The target is an archaeal flavodoxin-like domain-containing protein.

Target sequence: MNISIIYESKYGNGKEAMTYLGDSLKKKGYSVQLMSIHEIKPHSLPESDLYIFSAPNAFGKIVRSMRKFLEKIEIKNSSACYILVNTCLNPSSSQDKGLEQMEEILREKNISKLSAGLKLKVMAIKGPLESGYKIKLDDFAQTLHTFLQN

Starting minibinder, 63 residues: MVPMTPERRLMLEMIARLAKPVFGDEDFTVESFAKFFANKPEEEVMRYLIEISEVYIEERRKQ

Predicted starting complex, target first:
């Protein structure tokens, strides 16, 4: 089973988190590619069974670079699923809309949501990630593993 | 609910103006930031203003 992790990261927090998640999924036996949106073209995504899209929220909004990237993607595998991970300053706020914004864009693509996305807190605009982020990512990887085995 | 004083509005406007170039998003507005900060005390709004100002200055120095 092939997993592509495709991320945007302005200050490195998202890259750090997705590197950790990718390693956790590799340990569970998945083939994982980790790519920045700046390293690939949206019409040339590797074929994968699962796409993990990750980006920071800027004051509750998905960053524009990821929004534009997702608007342009082409998904060839009609059986593919996606799941989302955001980094954000205030994950519990009702005004943190990054996951919903990404889901809205992806609804128009040939791809289904696997399950609810994950929000990771950054402690300030440039980070760092919250101290418990690895525990959250380990739990998330286990949840993904459970869904993918069924 | 924290009331929208002229001082609070000015801080939110400054944050929005600085966030536009920092995040490359021209759609940030005083209104969207008023919603995002609706229940945040003035001290927290000021802390974000200071932080975004520092980020803005740092990014301009790199250019």
């Amino acid at each position: 089973m092939n997993i592509s992790i495709i991320y945007e990261s302005k200050y490195g927090n998202g890259k750090e988190a997705m590197t950790y998640l990718g390693d956790s999924l590799k340990k569970k036996g998945y083939s994982v590619q980790l790519m920045s949106i700046h390293e690939i073209k949206p019409h040339s995504l590797p074929e994968s069974d699962l796409y993990i899209f990750s980006a920071p929220n800027a004051f509750g909004k998905i960053v524009r670079s990821m929004r534009k990237f997702l608007e342009k993607i082409e998904i060839k595998n009609s059986s593919a699923c996606y799941i989302l991970v955001n980094t954000c300053l205030n994950p519990s706020s009702s005004q943190d809309k990054g996951l919903e914004q990404m889901e809205e864009i992806l609804r128009e693509k040939n791809i289904s949501k696997l399950s609810a996305g994950l929000k990771l807190k950054v402690m300030a605009i440039k980070g760092p990630l919250e101290s418990g982020y690895k525990i959250k990512l380990d739990d998330f990887a286990q949840t993904l593993h459970t869904f993918l085995q069924n | 609910m924290v009331p929208m004083t002229p001082e609070r509005r000015l801080m939110l406007e400054m944050i929005a103006r600085l966030a536009k170039p920092v995040f490359g998003d021209e759609d940030f507005t005083v209104e969207s930031f008023a919603k995002f900060f609706a229940n945040k005390p003035e001290e927290e709004v000021m802390r974000y203003l200071i932080e975004i100002s520092e980020v803005y200055i740092e990014e301009r120095r790199k250019q």

All structures and outcomes here come from computational prediction, not from measurement.

The first variant, R17A/L18A/F33I/F36Y, leaves the modelled interaction about as strong as before. Binder positions 17 and 18, in helix 1, make no consistent contact with the target in either form. In helix 2, I33 rests against target F59 as F33 does, while Y36 stays on target F59 and G60 and turns a packing contact with N90 into a hydrogen bond. Elsewhere, new backbone hydrogen bonds reach target K10 and Y11, but binder D25 loses its salt bridge to target K61, so gains and losses may cancel. The starting design remains the parent sequence.

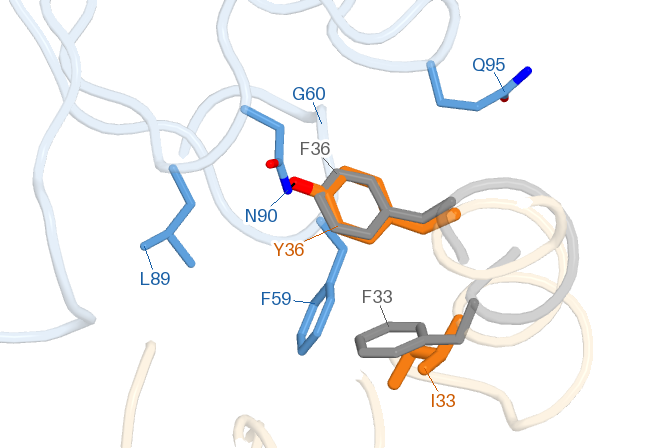
F36Y and F33I beside target F59, G60 and N90, with old side chains in gray, new ones in orange and target residues in blue. These views use one predicted model apiece and draw its polar contacts as dashes; the text counts only contacts that most of the models share.

V22W, in helix 1, is disfavored by the calculation and is not kept. Binder V22 hydrogen-bonds to target K10 through its backbone. Tryptophan could in principle do the same, so the bulk of the indole may be the difficulty, but the variant has no reliably placed complex in which to check this.

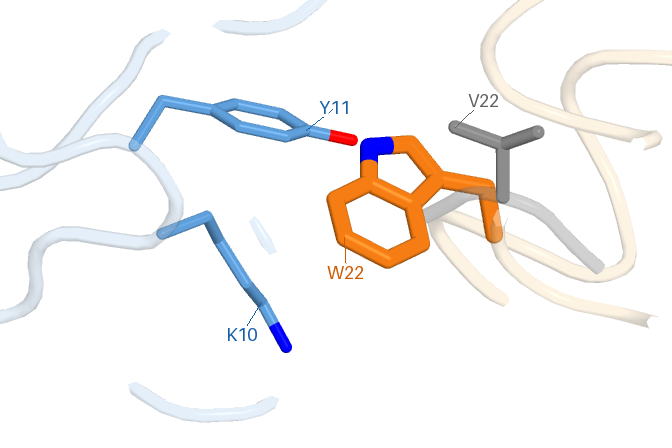
V22W near target K10 and Y11.

With F33Y/F36H, the modelled interaction gets much weaker. In the parent sequence both helix 2 phenylalanines lie against target F59, and F36 also covers target G60 and N90. More polar rings may suit this hydrophobic contact poorly, although the variant's placement is uncertain and neither change is tested alone. Both are dropped.

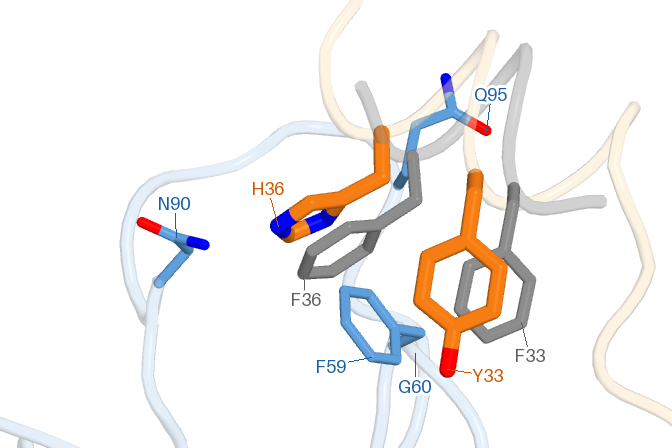
F36H and F33Y with target F59, G60, N90 and Q95.

D25M/E51K is predicted to destabilize the complex severely, so the parent sequence stands. The changes remove two binder carboxylates: D25, in the loop after helix 1, pairs with target K61, and E51, in helix 3, lies against target A124 and I125 and hydrogen-bonds to the I125 backbone. Methionine cannot form a salt bridge, and a lysine side chain is no substitute for a hydrogen-bond acceptor. Either loss could matter, and no dependable structure emerges to separate them.

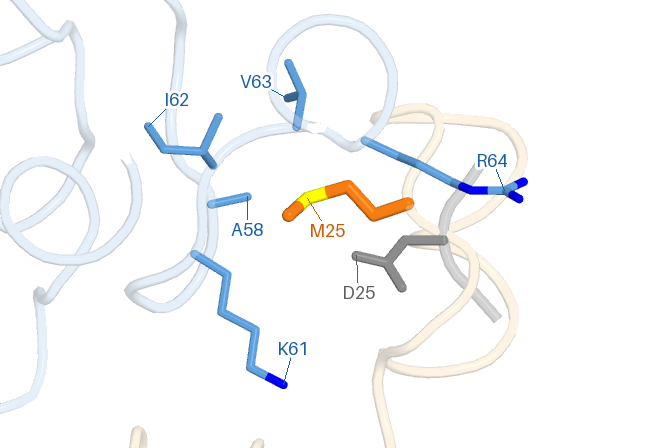
D25M beside target K61, V63 and R64.

The calculation favors E26P/F36Y, which becomes the parent sequence. Binder loop residue E26 has no regular partner on the target, whereas P26 sits against target R64 and may also stiffen the loop. Y36 again hydrogen-bonds to target N90 while its ring stays on F59 and G60. The gain comes despite binder I15 and A19 losing touch with target F59. Since F36Y also appears in the neutral first variant, it is tempting to credit the proline, but neither change is isolated.

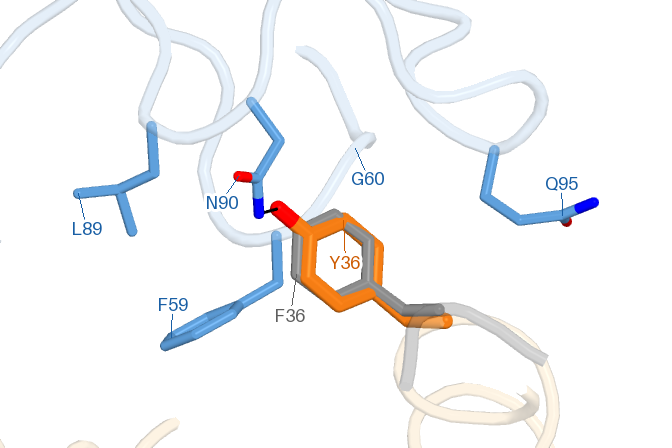
F36Y among target F59, G60, N90 and Q95.

F33M makes the modelled interaction stronger and is carried forward. This helix 2 position touches target F59 both before and after, but with methionine present, binder I15 and A19 return to that ring and binder F28 joins them. A flexible, unbranched side chain probably lets its neighbors close around target F59 more easily than a rigid phenyl ring does.

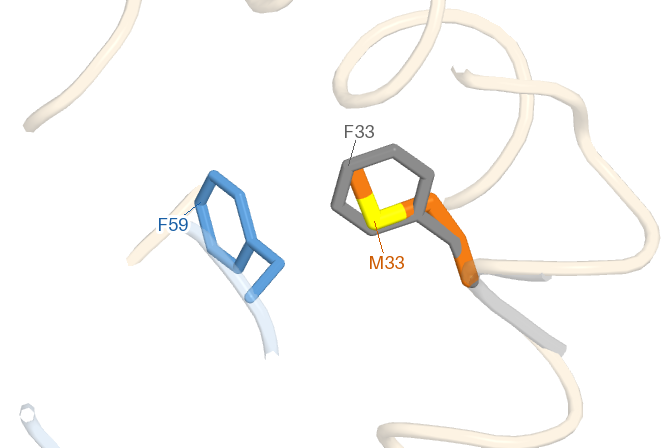
F33M next to target F59.

A19L/V55I is predicted to stabilize the complex, and both changes enter the parent sequence. Each enlarges a hydrophobic side chain without altering its partners: L19 in helix 1 meets target F59, and I55 in helix 3 meets target I125 and K126. Binder Y48 now reaches target I125 too, while binder I15, F23 and F28 come away from F59. Fuller packing around target I125 is a plausible source of the gain, though the two changes cannot be separated here.

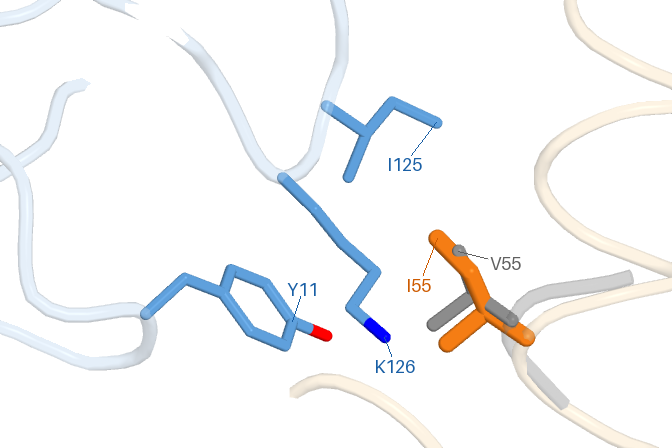
V55I with target Y11, I125 and K126.

F23Y makes no appreciable difference to the calculation and is not adopted. The helix 1 tyrosine keeps the phenylalanine's contacts with target K10 and A58 and extends to V63. There appears to be room for the hydroxyl, but it finds no hydrogen-bond partner on the target.

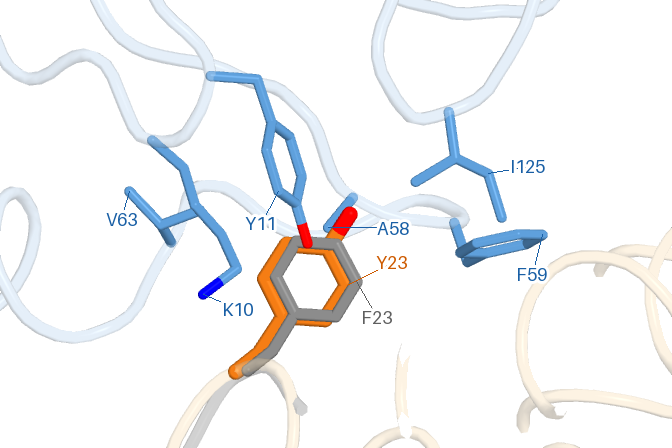
F23Y near target K10, A58 and V63.

F28L/E58K is strongly disfavored by the calculation and is discarded. In the binder loop, L28 retains target A58 but loses the contact that F28 makes with K61. In helix 3, the salt bridge from E58 to target K126 gives way to two lysines close together, and binder K35 also ends up near target K97. Charge repulsion probably adds to the cost of the lost packing, as may the loss of a salt bridge between binder D25 and target R67.

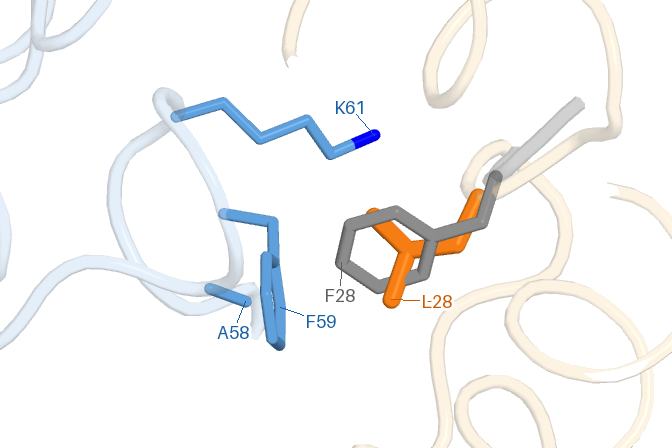
F28L beside target A58, F59 and K61.

With F28L alone, the modelled interaction gets weaker, and the parent sequence keeps its phenylalanine. Leucine again misses target K61, and binder D25 again parts from target R67. A new hydrogen bond from binder Y36 to target D96 evidently does not compensate. Position 28 seems to need more reach than leucine offers, and the milder penalty here suggests that E58K does additional harm in the preceding variant.

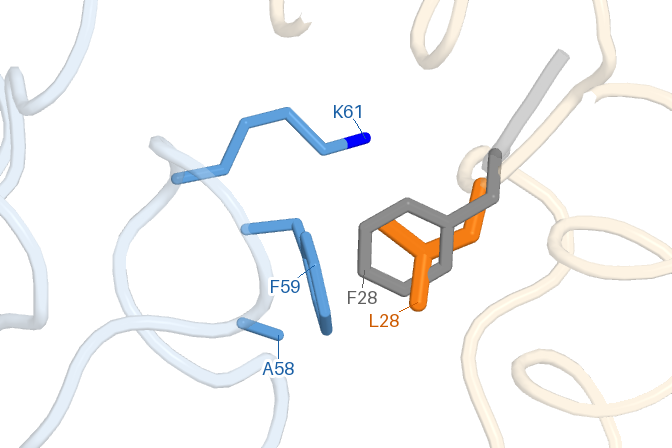
The single change F28L with target A58, F59 and K61.

F28Y/E51R/I52Y/E58L is predicted to destabilize the complex greatly, and none of it is retained. The binder cannot be positioned with any certainty, so only the old contacts offer clues. Besides altering the loop ring that lies on target A58 and K61, the variant replaces the helix 3 glutamates that engage the target's I125 backbone and K126, and puts a large ring where I52 meets target I125. Disruption along helix 3 is a reasonable explanation, but no single change can be blamed.

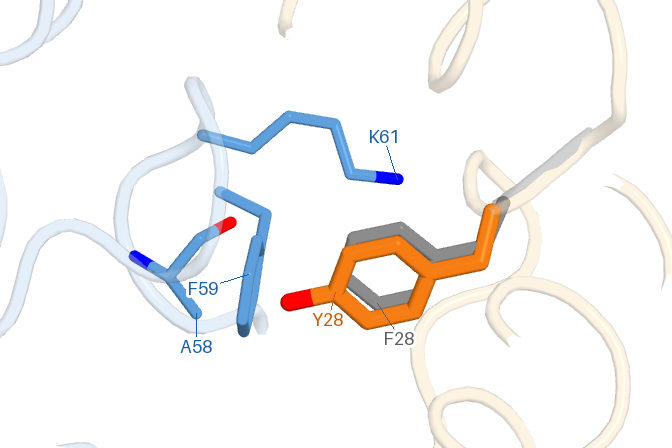
F28Y, laid onto the earlier design's pose, with target A58, F59 and K61.

The modelled interaction is far weaker for F23S/I52G, which is also set aside. Serine removes the helix 1 ring that contacts target K10 and A58, and glycine removes the helix 3 side chain that contacts target I125. No trustworthy arrangement of the complex results. Lost hydrophobic surface is a likely cause, and glycine may also loosen the helix.

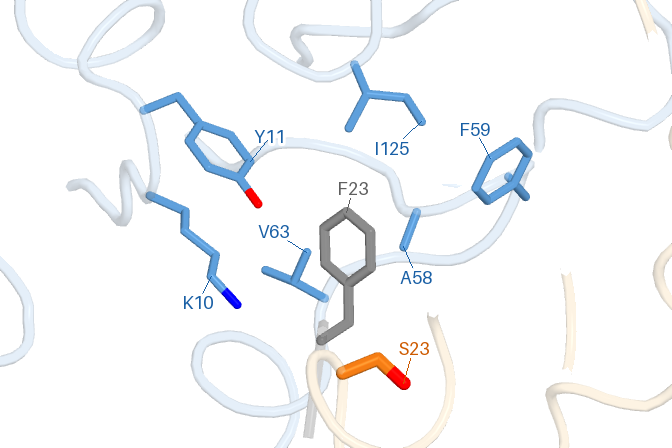
F23S near target K10, A58, F59 and I125.

K35E/Y48L is neither favored nor disfavored by the calculation, leaving the parent sequence unchanged. In helix 2, K35 lies along target Q95, which E35 only grazes. In helix 3, Y48 spans target F59, L89 and I125, whereas L48 keeps only I125. The reduced contact carries no evident cost, a result the contacts themselves do not explain.

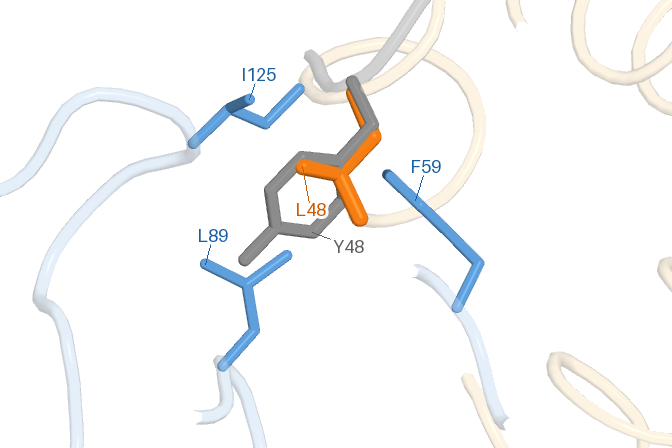
Y48L with target F59, L89 and I125.

The calculation heavily disfavors F23Y/F28I/Y48L/I55K, and the set is dropped. Binder I28 touches target F59 in place of A58 and K61, and nearby D25 loses its salt bridges to target K61 and R67. Binder K55 gives up target I125 and brings a positive side chain against K126, while binder V22 loses its backbone bond to target K10. Y23 and L48 still pack against the target and both occur in neutral variants, so suspicion falls mainly on F28I and I55K.

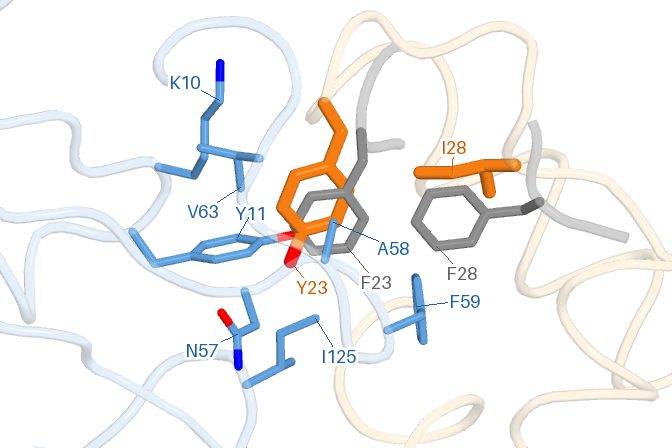
F23Y and F28I among target K10, A58, F59, V63 and I125.

L19A/F23Y/G24D/N39Y strengthens the modelled interaction and becomes the parent sequence. Binder G24, in the loop, hardly reaches target R64, but D24 engages it with both a salt bridge and a backbone hydrogen bond. With alanine restored at binder position 19, I15, Y23 and F28 all meet target F59, which suggests that leucine had been holding them off. Binder Y48 leaves that ring, and Y39, in the loop after helix 2, makes no lasting target contact. The new charge pair and the repacking are both credible contributors, but neither is tested separately.

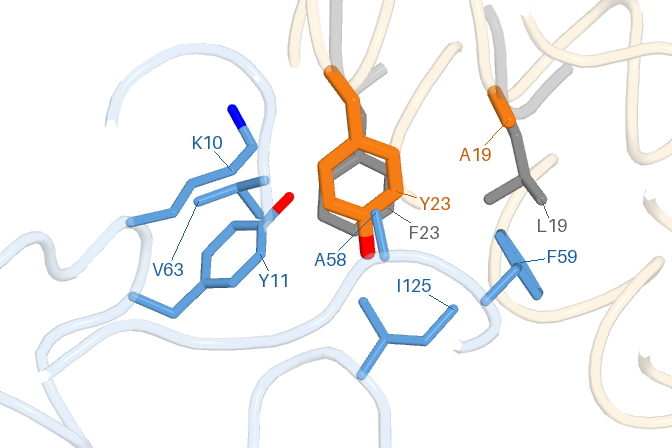
F23Y and L19A beside target K10, A58, F59 and V63.

On its own, Y48L is predicted to stabilize the complex and is kept. In this parent sequence the tyrosine touches only target L89 and I125, while leucine holds both and adds F59, although binder E51 loses a hydrogen bond to the backbone of target K126. The compact aliphatic side chain appears to fit between these hydrophobic residues. The same change is neutral alongside K35E in an earlier parent sequence, where it reaches only target I125, so its value probably depends on its surroundings.

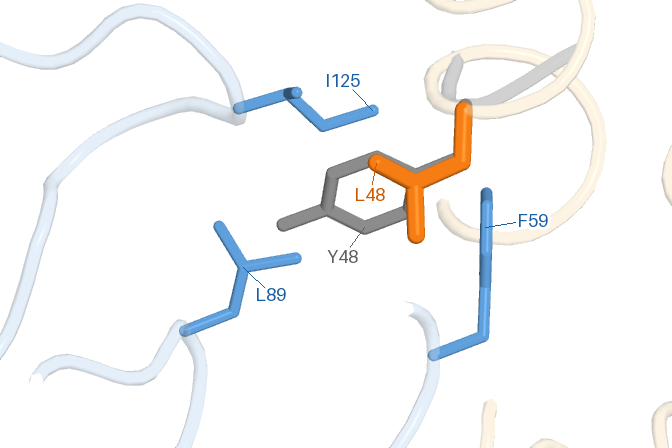
The single change Y48L beside target F59, L89 and I125.

F37P weakens the modelled interaction sharply and is rejected. Binder F37, in helix 2, is among the side chains enclosing target F59. Proline takes away that aromatic contact along with a backbone NH that helps hold a helix together. Either effect could be responsible, and the variant's binding geometry is too uncertain to say which.

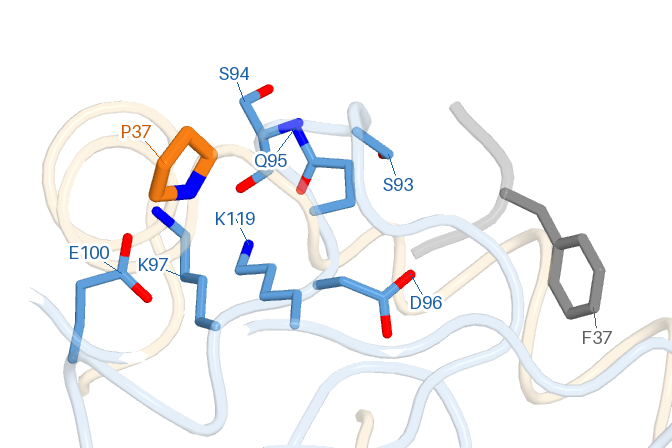
F37P, superimposed on the earlier design's pose, with target S93, Q95, D96 and K97.

With K35T, the predicted stability of the complex is essentially unchanged, and lysine stays. Both side chains at this helix 2 position merely brush target Q95, consistent with a peripheral site that contributes little.

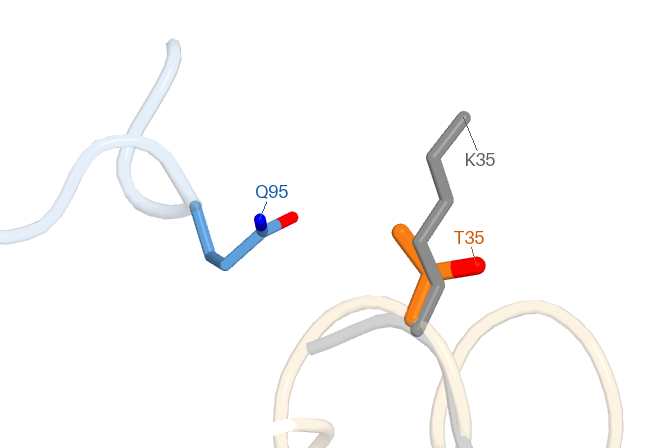
K35T next to target Q95.

V22E/F28M comes out about level with the parent sequence in the calculation and is not taken up. Binder M28 preserves the loop's contacts with target A58, F59 and K61, suggesting that methionine has the reach that leucine lacks. In helix 1, E22 keeps the backbone bond to target K10 and adds a salt bridge to it, plus a hydrogen bond to target Y11. However, binder E59 loses its own salt bridge to K10, so the variant may largely exchange one partner for another.

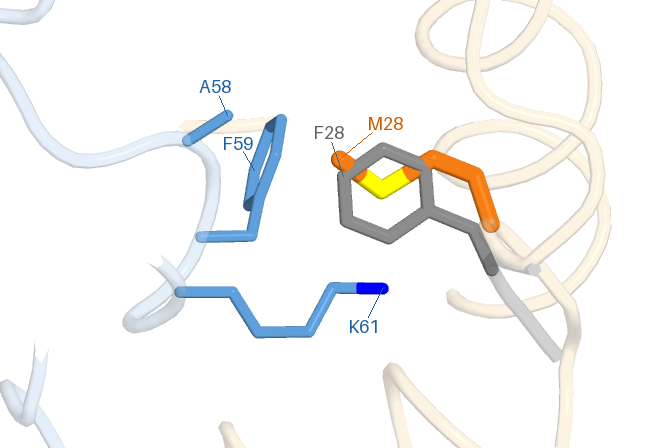
F28M with target A58, F59 and K61.

The best design overall carries F23Y/G24D/E26P/F33M/F36Y/N39Y/Y48L/V55I. Its modelled interaction is much stronger than that of the starting design, and its interface is predicted with confidence.

Final sequence: MVPMTPERRLMLEMIARLAKPVYDDPDFTVESMAKYFAYKPEEEVMRLLIEISEIYIEERRKQ

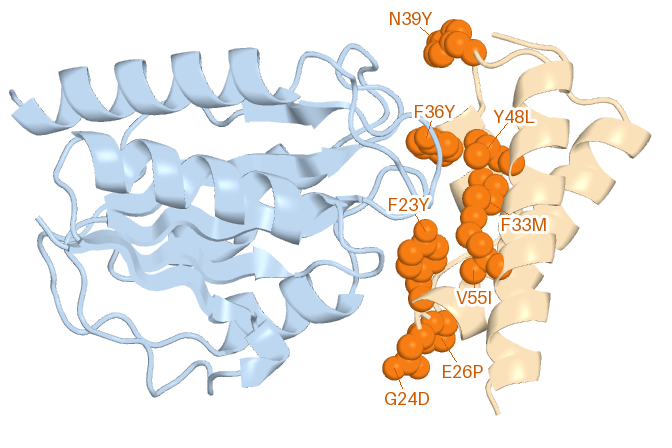
The whole final complex, with the target in pale blue, the binder in pale orange and side chains that differ from the start as orange spheres.

The predictions favor a binder that encloses target F59 with hydrophobic side chains from all three helices and the first loop: I15, A19, Y23, F28, M33, Y36, F37, L48 and I52. Fit appears to matter more than size, since the gains traceable to single changes replace rings with methionine at 33 and, in suitable surroundings, leucine at 48. Position 28 is best served by a side chain long enough to reach target K61, either phenylalanine or apparently methionine. Position 23 accepts phenylalanine or tyrosine, and tyrosine at 36 offers a hydrogen bond to target N90. A second hydrophobic patch, at target I125, is covered by binder L48 and I55, with E51 bonding to the target backbone.

Around this core, the predictions favor acidic binder residues facing the target's basic ones: D24 with R64, D25 with K61, E58 with K126 and E59 with K10. A second acid near target K10 brings no evident gain, and binder position 35 is permissive. Tryptophan at 22, leucine at 28 and proline at 37 are each disfavored on their own. On the less direct evidence of combined changes, the calculation also argues against positive charge at 51, 55 or 58, more polar rings at 33 and 36 together, and cutting back the side chains at 23 and 52.